# Nanobody mutations at a charged helical face of a BolA protein

The site on this BolA family transcriptional regulator, from a Rhodobiaceae bacterium, mixes aspartates, lysine and arginine with a few nonpolar side chains, mostly on helices. A binder has to cover the nonpolar parts without burying charges that have no partner.

Target sequence: MTQVCQIIEQKLRDTYTPQYLHISDESHLHAGHSGARPEGETHFRVHMVAALFDAMNRIDRQRHVLDCLADELQGPVHALALKLQSPKEAEKT

Starting nanobody: QVQLQESGGGLVQAGGSLRLSCAASGSISSSSLMGWYRQAPGKQREFVAISFGGKEYYAGSVKGRFTISRDNAKNTVYLQMNSLEPEDTAVYYCNVLERGKEYWGQGTQVTVSA

Structure prediction before any mutation:
């Protein structure tokens, strides 16, 4: 169980109560690059569907999530790819 | 370190009004995110209103009836709830997001009777 991924998941579930949440550690796709580490947990992809986003434009969604994960981004996480949708925007999963 | 204290909940008849307050102890920047969430029995916690970046965001079910306001000098956020309906019955939680730190209040019960 990876500590960084668990922290990210817990923060996102607490804050957004998402109907859908998927987190991928994509660090392996960057192995061998100068910024990558063999232990992983530096590059994440997040797909989240949450009702809160129905009220927000795309820029504000991203800013809110980046504020939520500020500690991780100042620490071990080098890259964070976000797909943030309202339930209305999510068609079928 | 930072503690949130909600107040203003209670029992009210449909059509009535309540005003919730949430005071933060300690130092919170003016750029922090402050808001209100609620959880009815047997349901997931849902977003109600957020004050962020000089903007206010509302869940569709409360827009036009509820108003969030913020007093940065007092580190306090308010929720004015008008035209209350039985469906608004829930525990209401204050939430603050400060530079990656997440704080929640203990909750205050709002009960709207028919």
């Amino acid at each position: 169980m990876t500590q960084v991924c668990q922290i990210i998941e817990q923060k996102l579930r607490d804050t957004y109560t998402p109907q859908y949440l998927h987190i991928s550690d994509e660090s392996h796709l960057h192995a061998g690059h100068s910024g990558a580490r063999p232990e992983g947990e530096t590059h994440f992809r997040v797909h989240m569907v949450a009702a809160l986003f129905d009220a927000m434009n795309r820029i504000d969604r991203q800013r809110h999530v980046l504020d939520c994960l500020a500690d991780e981004l100042q620490g071990p996480v080098h890259a964070l790819a976000l797909k943030l949708q309202s339930p209305k925007e999510a068609e079928k999963t | 370190q930072v503690q949130l204290q909600e107040s203003g909940g209670g029992l009210v008849q449909a059509g009535g009004s309540l005003r919730l307050s949430c005071a933060a102890s300690g130092s919170i920047s003016s750029s922090s995110l402050m808001g209100w969430y609620r959880q009815a029995p047997g349901k997931q916690r849902e977003f109600v209103a957020i004050s962020f970046g000089g903007k206010e965001y509302y869940a569709g079910s409360v827009k036009g009836r509820f108003t969030i306001s913020r007093d940065n000098a007092k580190n306090t956020v308010y929720l004015q709830m008008n035209s209350l309906e039985p469906e608004d019955t829930a525990v209401y939680y204050c939430n603050v997001l400060e530079r990656g730190k997440e704080y929640w209040g203990q909750g205050t019960q709002v009960t709207v009777s028919a």

Numbering runs sequentially along each chain rather than following an antibody scheme. All structures and binding changes here are computed, not measured in the lab. Each step mutates the incumbent, the best design so far, and is compared with it.

## Step 1: S32A/F52W/E102T

As a variant of the starting design, S32A/F52W/E102T is predicted to bind about equally well. In CDR2, W52 covers target M56, D60, R63 and H64, but binder Y57 stops packing against D60. In CDR3, T102 keeps the hydrogen bond to target T15 and removes an acid from beside D14. Binder position 32 makes no steady contact either way. Gains and losses may cancel, and the incumbent stays.

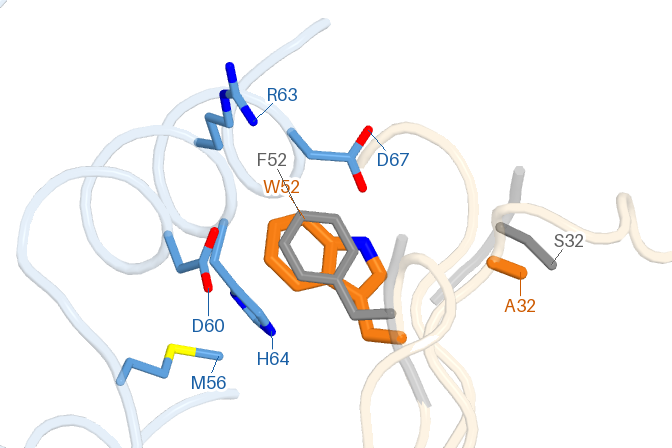
F52W and S32A near target M56, D60, R63 and H64, with old side chains gray, new ones orange and target residues blue. Each close-up shows one of several predicted models, with close polar atoms joined by dashes; some don't hold up in repeat predictions, and the text doesn't count them.

## Step 2: L33S/K55S

What L33S/K55S does is boost predicted binding greatly. In CDR1, S33 keeps leucine's contact with target H64 and adds a hydrogen bond, plausibly a better match for a polar ring. In CDR2, S55 gives up the salt bridge to target D60, so that pair appears dispensable. Binder F52 gains contact with M56, while framework Y37 and R45 each lose a hydrogen bond. Both serines are carried forward, and neither can be credited alone.

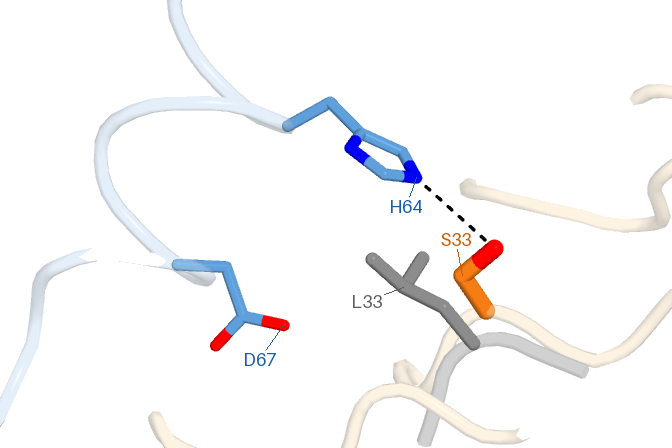
L33S beside target H64 and D67.

## Step 3: Y57Q/Y58I

Consider Y57Q/Y58I, which is predicted to worsen binding sharply. In CDR2, Y57 lies against target A55, M56 and D60 and hydrogen-bonds to D60; glutamine keeps only A55 and M56. Binder F47 and F52 also lose nonpolar contacts. Since Y58 only grazes A55, the change at 57 is the likelier cause.

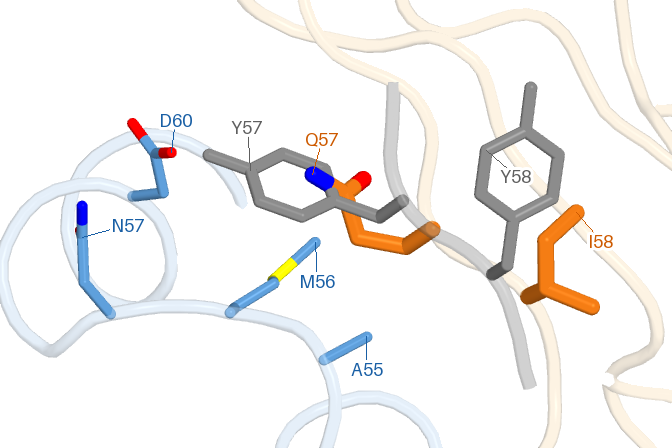
Y57Q/Y58I with target A55, M56, N57 and D60.

## Step 4: F52I/Y58K/K101R

Here F52I/Y58K/K101R is examined. Modelled binding is greatly diminished, and the complex has no reliable geometry. The mutations replace the ring spanning target M56, D60, R63 and H64, alter a marginal contact with A55, and reshape the CDR3 cation paired with D71. Their effects cannot be separated.

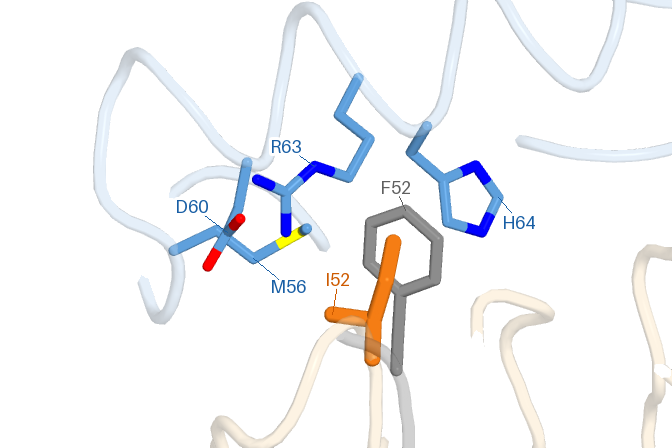
F52I among target M56, D60, R63 and H64.

## Step 5: F52P/Y57F/G100K

As a variant of the incumbent, F52P/Y57F/G100K is a far weaker predicted binder, with no dependable placement on the target. Proline removes a ring face and constrains CDR2, and F57 lacks the hydroxyl that bonds to target D60. In the incumbent, binder G100 makes backbone hydrogen bonds to target K11 and D67, a close approach that a side chain may obstruct.

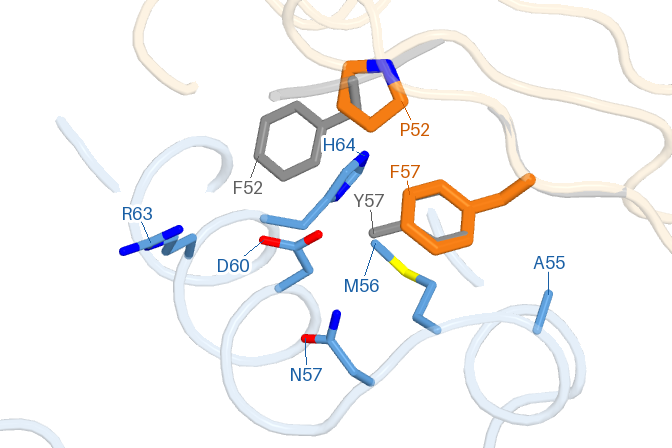
Y57F and F52P, laid onto the earlier design's pose, with target A55, M56, D60, R63 and H64.

## Step 6: F52H/K101Y

What F52H/K101Y does is reduce expected binding substantially. Binder H52 retains target R63 and H64 and hydrogen-bonds to D67, but leaves M56 and D60. Y101 merely brushes target D71, where lysine forms a salt bridge, and binder S33 loses its packing against H64. The new hydrogen bond apparently cannot repay these losses.

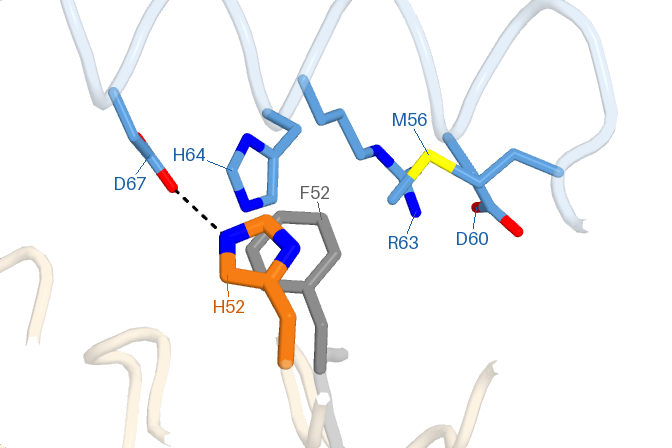
F52H with target M56, D60, R63, H64 and D67.

## Step 7: I50H/L97R

Consider I50H/L97R, which is predicted to weaken binding severely and leaves the binding mode uncertain. In the incumbent, I50 of CDR2 rests against target L52, and L97 of CDR3 against D67 and C68. Both become polar, probably a poor fit for these nonpolar contacts, even with an aspartate near the arginine.

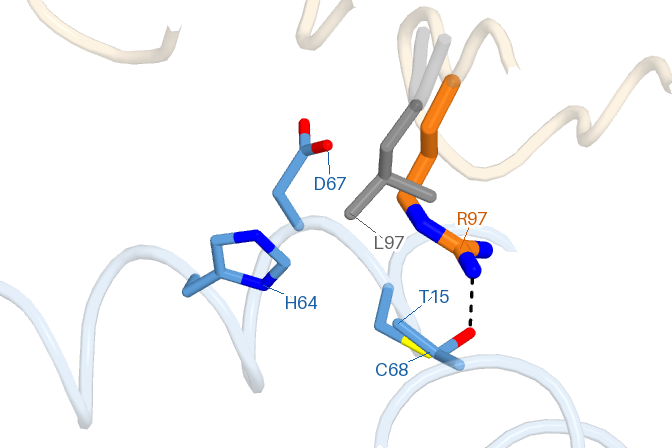
L97R near target T15, H64, D67 and C68.

## Step 8: L97K/R99K/K101Y

Here L97K/R99K/K101Y is examined. Computed binding falls steeply, and no trustworthy complex emerges. Binder R99 only skims target D67, A70 and D71, so its conservative replacement seems the mildest change. Putting a charge beside target C68 and removing the partner of D71 are stronger suspects.

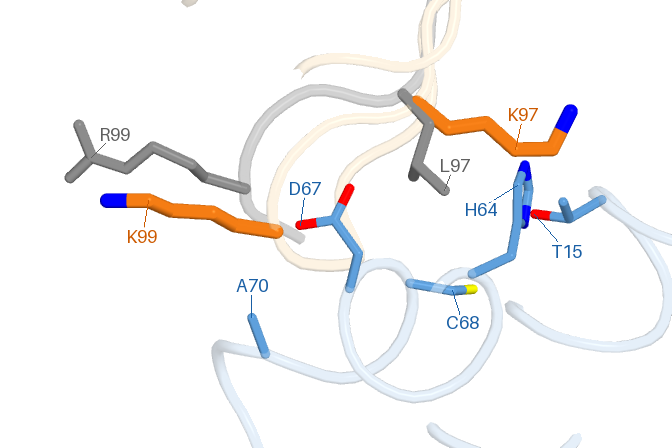
R99K and L97K, laid onto the earlier design's pose, with target H64, D67, C68 and A70.

## Step 9: Y57M/G100K

Y57M/G100K makes the incumbent a much weaker predicted binder, without a settled orientation. Methionine could cover target A55 and M56 but cannot replace tyrosine's hydrogen bond to D60. Lysine again takes the place of the binder's glycine, perhaps bringing positive charge near target K11.

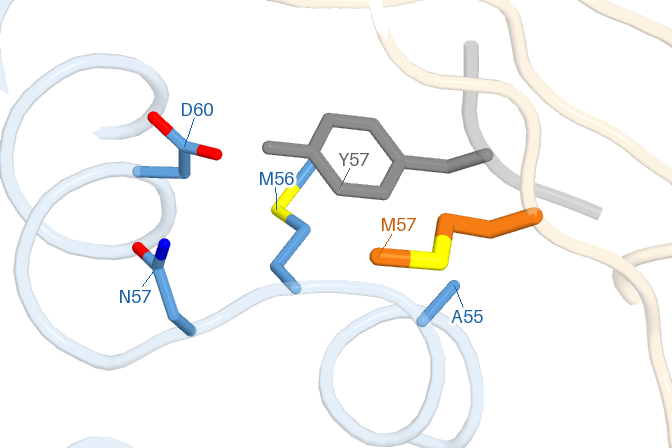
Y57M with target A55, M56, N57 and D60.

## Step 10: F52N/Y57F

The effect of F52N/Y57F is a large drop in predicted binding. Binder F57 keeps the ring contacts with target A55, M56 and D60 but loses the hydrogen bond. N52 retains only a glancing contact with H64, and binder S33 no longer packs there. A small amide probably cannot cover the surface that phenylalanine does.

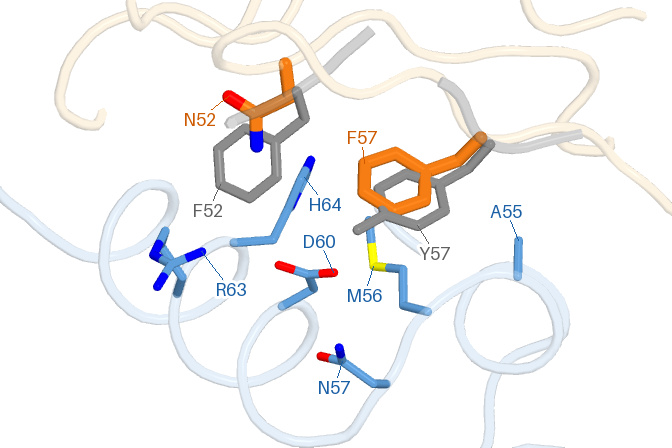
Y57F and F52N with target A55, M56, D60, R63 and H64.

## Step 11: L97Y/R99I

Consider L97Y/R99I, which worsens modelled binding greatly and yields no credible arrangement of the chains. Tyrosine may be too bulky for leucine's place against target D67 and C68. Isoleucine also removes a binder cation from the fringe of target D67 and D71, which could contribute.

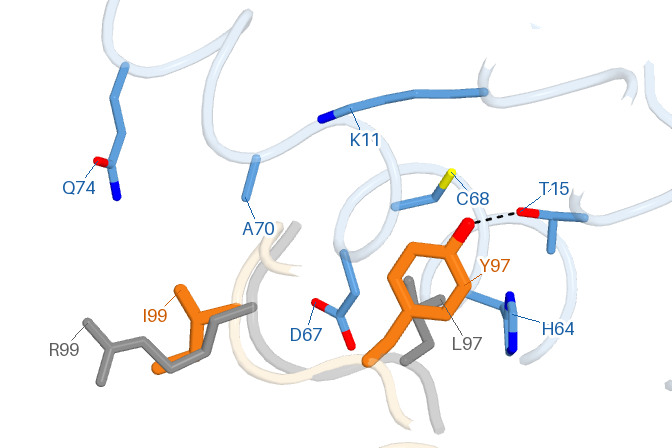
L97Y/R99I with target H64, D67, C68 and A70.

## Step 12: F52W/G53R

Here F52W/G53R is examined. Predicted binding is enhanced, and this becomes the incumbent. Binder W52 touches the same four target residues as phenylalanine, while R53, also in CDR2, brings a like charge close to target R63. Binder Y37 regains its hydrogen bond to the T15 backbone and E102 gains contact with D14, but L97 loses D67. These contacts do not clearly explain the gain.

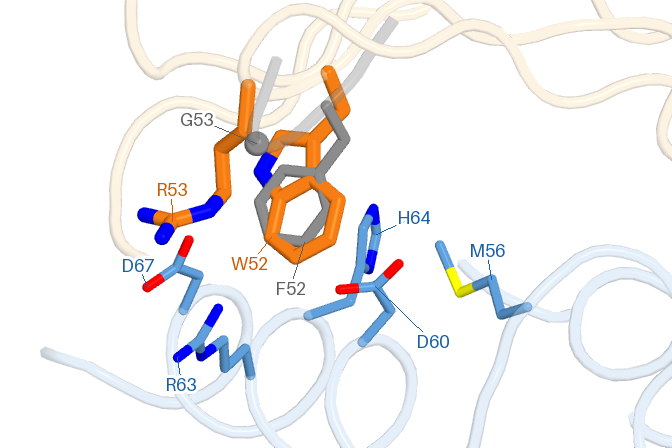
F52W/G53R with target M56, D60, R63 and H64.

## Step 13: Y57H/G100W

As a variant of the new incumbent, Y57H/G100W is expected to bind far more weakly, and its position on the target is unresolved. Histidine is shorter than tyrosine and may not reach target D60. Tryptophan probably crowds the turn where the binder's backbone meets target K11 and D67.

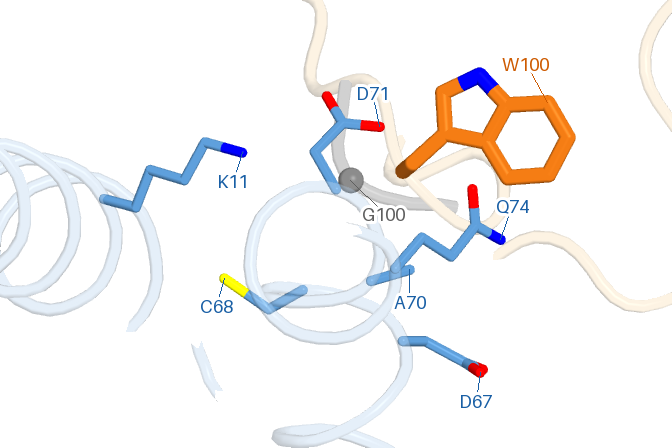
G100W with target K11, D67, C68, A70 and D71.

## Step 14: Y57I/Y58M

What Y57I/Y58M does is reduce predicted binding. Binder I57 still meets target A55 and M56 but cannot hydrogen-bond to D60. M58 is as peripheral as the tyrosine it replaces, and framework F47 loses A55. Nonpolar contact alone seems insufficient at 57.

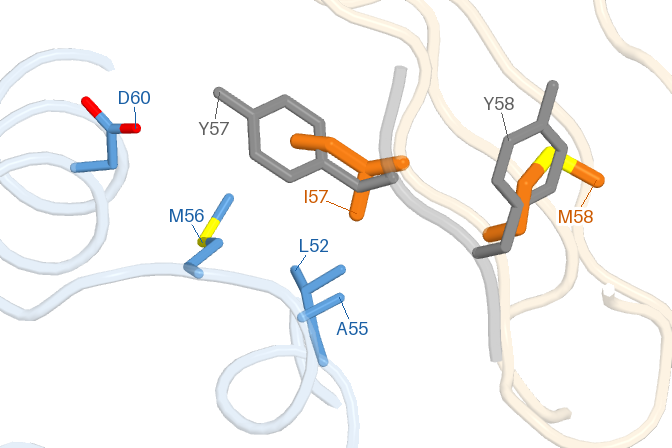
Y57I/Y58M with target L52, A55, M56 and D60.

## Step 15: R53N/L97G/E102D

Consider R53N/L97G/E102D, which lowers computed binding by a wide margin. Binder N53 removes the like charge near target R63 but makes no steady contact, and G97 abandons C68. The shorter D102 keeps one hydrogen bond to T15 but loses the packing against D14 and T15. Lost surface contact appears to outweigh any relief from repulsion.

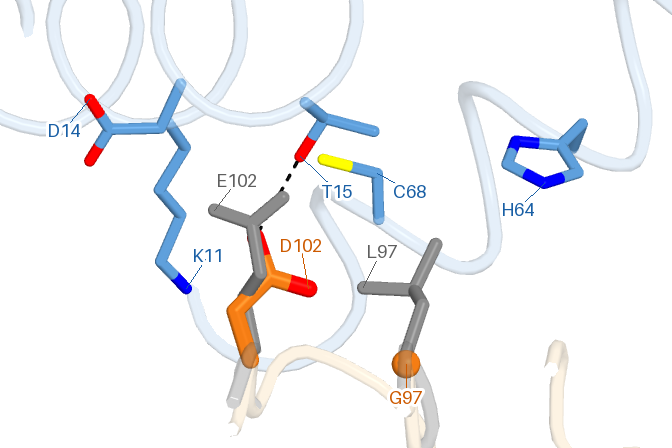
E102D and L97G with target K11, D14, T15, H64 and C68.

## Step 16: Y57L/L97Q

Here Y57L/L97Q is examined. Predicted binding is diminished. Binder Q97 keeps target C68 and adds hydrogen bonds to T15 and the H64 backbone. However, L57 lacks the bond to D60, and binder S33 loses its bond to H64. With these losses alongside it, glutamine's own effect remains unknown.

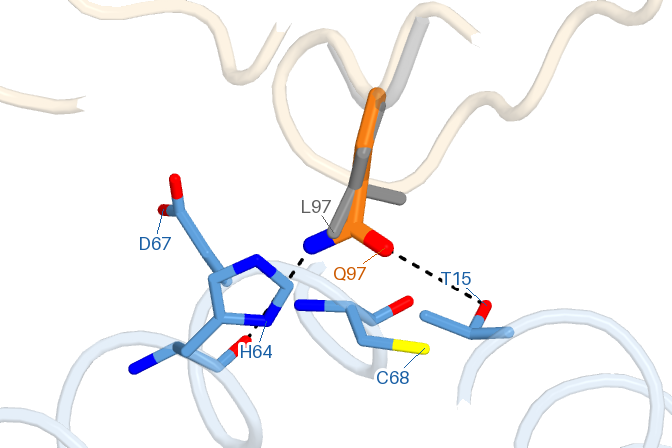
L97Q with target T15, H64, D67 and C68.

## Step 17: S32A/W52F/E102L

As a variant of the incumbent, S32A/W52F/E102L is a stronger predicted binder, and it is carried forward. L102 gives up hydrogen bonds to target T15 but keeps the packing against D14 and T15, plausibly benefiting from the removal of acid–acid repulsion. F52 keeps tryptophan's contacts, and A32 still makes no steady one. Binder I50 gains target M56, R53 settles against R63, and Y57 adds a hydrogen bond to N57, while Y37 loses its bond to T15. No single mutation is isolated.

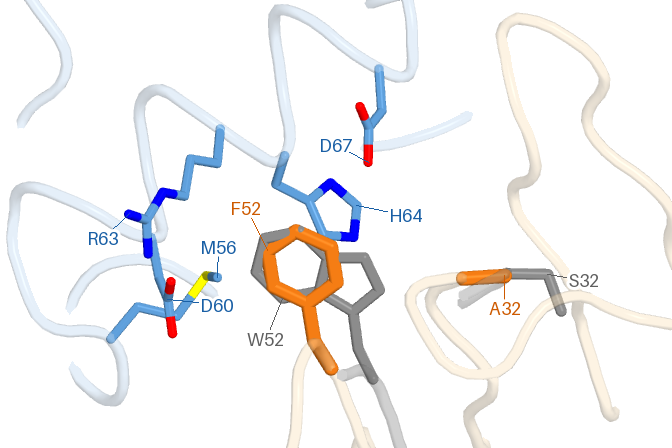
W52F and S32A with target M56, D60, R63 and H64.

## What the target wants

The best design is that of step 17, which differs from the start by S32A/L33S/G53R/K55S/E102L. Its interface is modelled with confidence, and its predicted binding is far better than the start's.

Final nanobody: QVQLQESGGGLVQAGGSLRLSCAASGSISSSASMGWYRQAPGKQREFVAISFRGSEYYAGSVKGRFTISRDNAKNTVYLQMNSLEPEDTAVYYCNVLERGKLYWGQGTQVTVSA

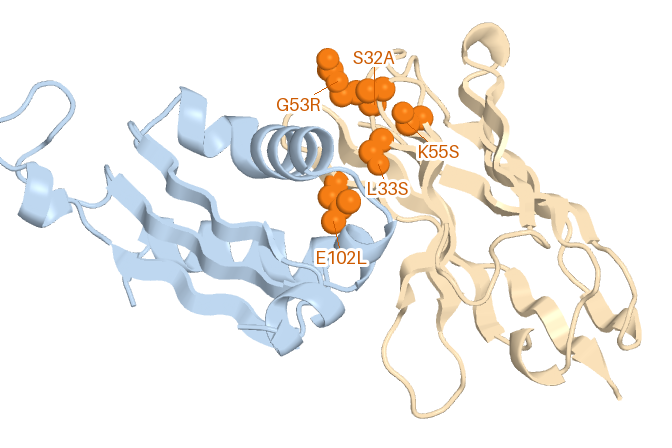
The whole final complex, with the target pale blue, the binder pale orange and side chains that differ from the start as orange spheres.

Every variant changes several residues, so individual preferences are inferences. In CDR2, the predictions favor phenylalanine or tryptophan at 52, across target M56, D60, R63 and H64. They favor tyrosine at 57, with its ring against A55 and M56 and its hydroxyl at D60. Binder F47 and I50 cover target L52, and a small polar S33 suits H64.

In CDR3, they favor leucine at 97 against target C68, glycine at 100 for backbone bonds to K11 and D67, and lysine at 101 for D71. A neutral leucine at 102 suits D14 and T15.

The predictions disfavor small or polar replacements at binder position 52, loss of the tyrosine at 57, charge, extra bulk or glycine at 97, and large side chains at 100. Charge pairing alone is a poor guide: the best design lacks the original salt bridge to target D60 and tolerates an arginine beside target R63.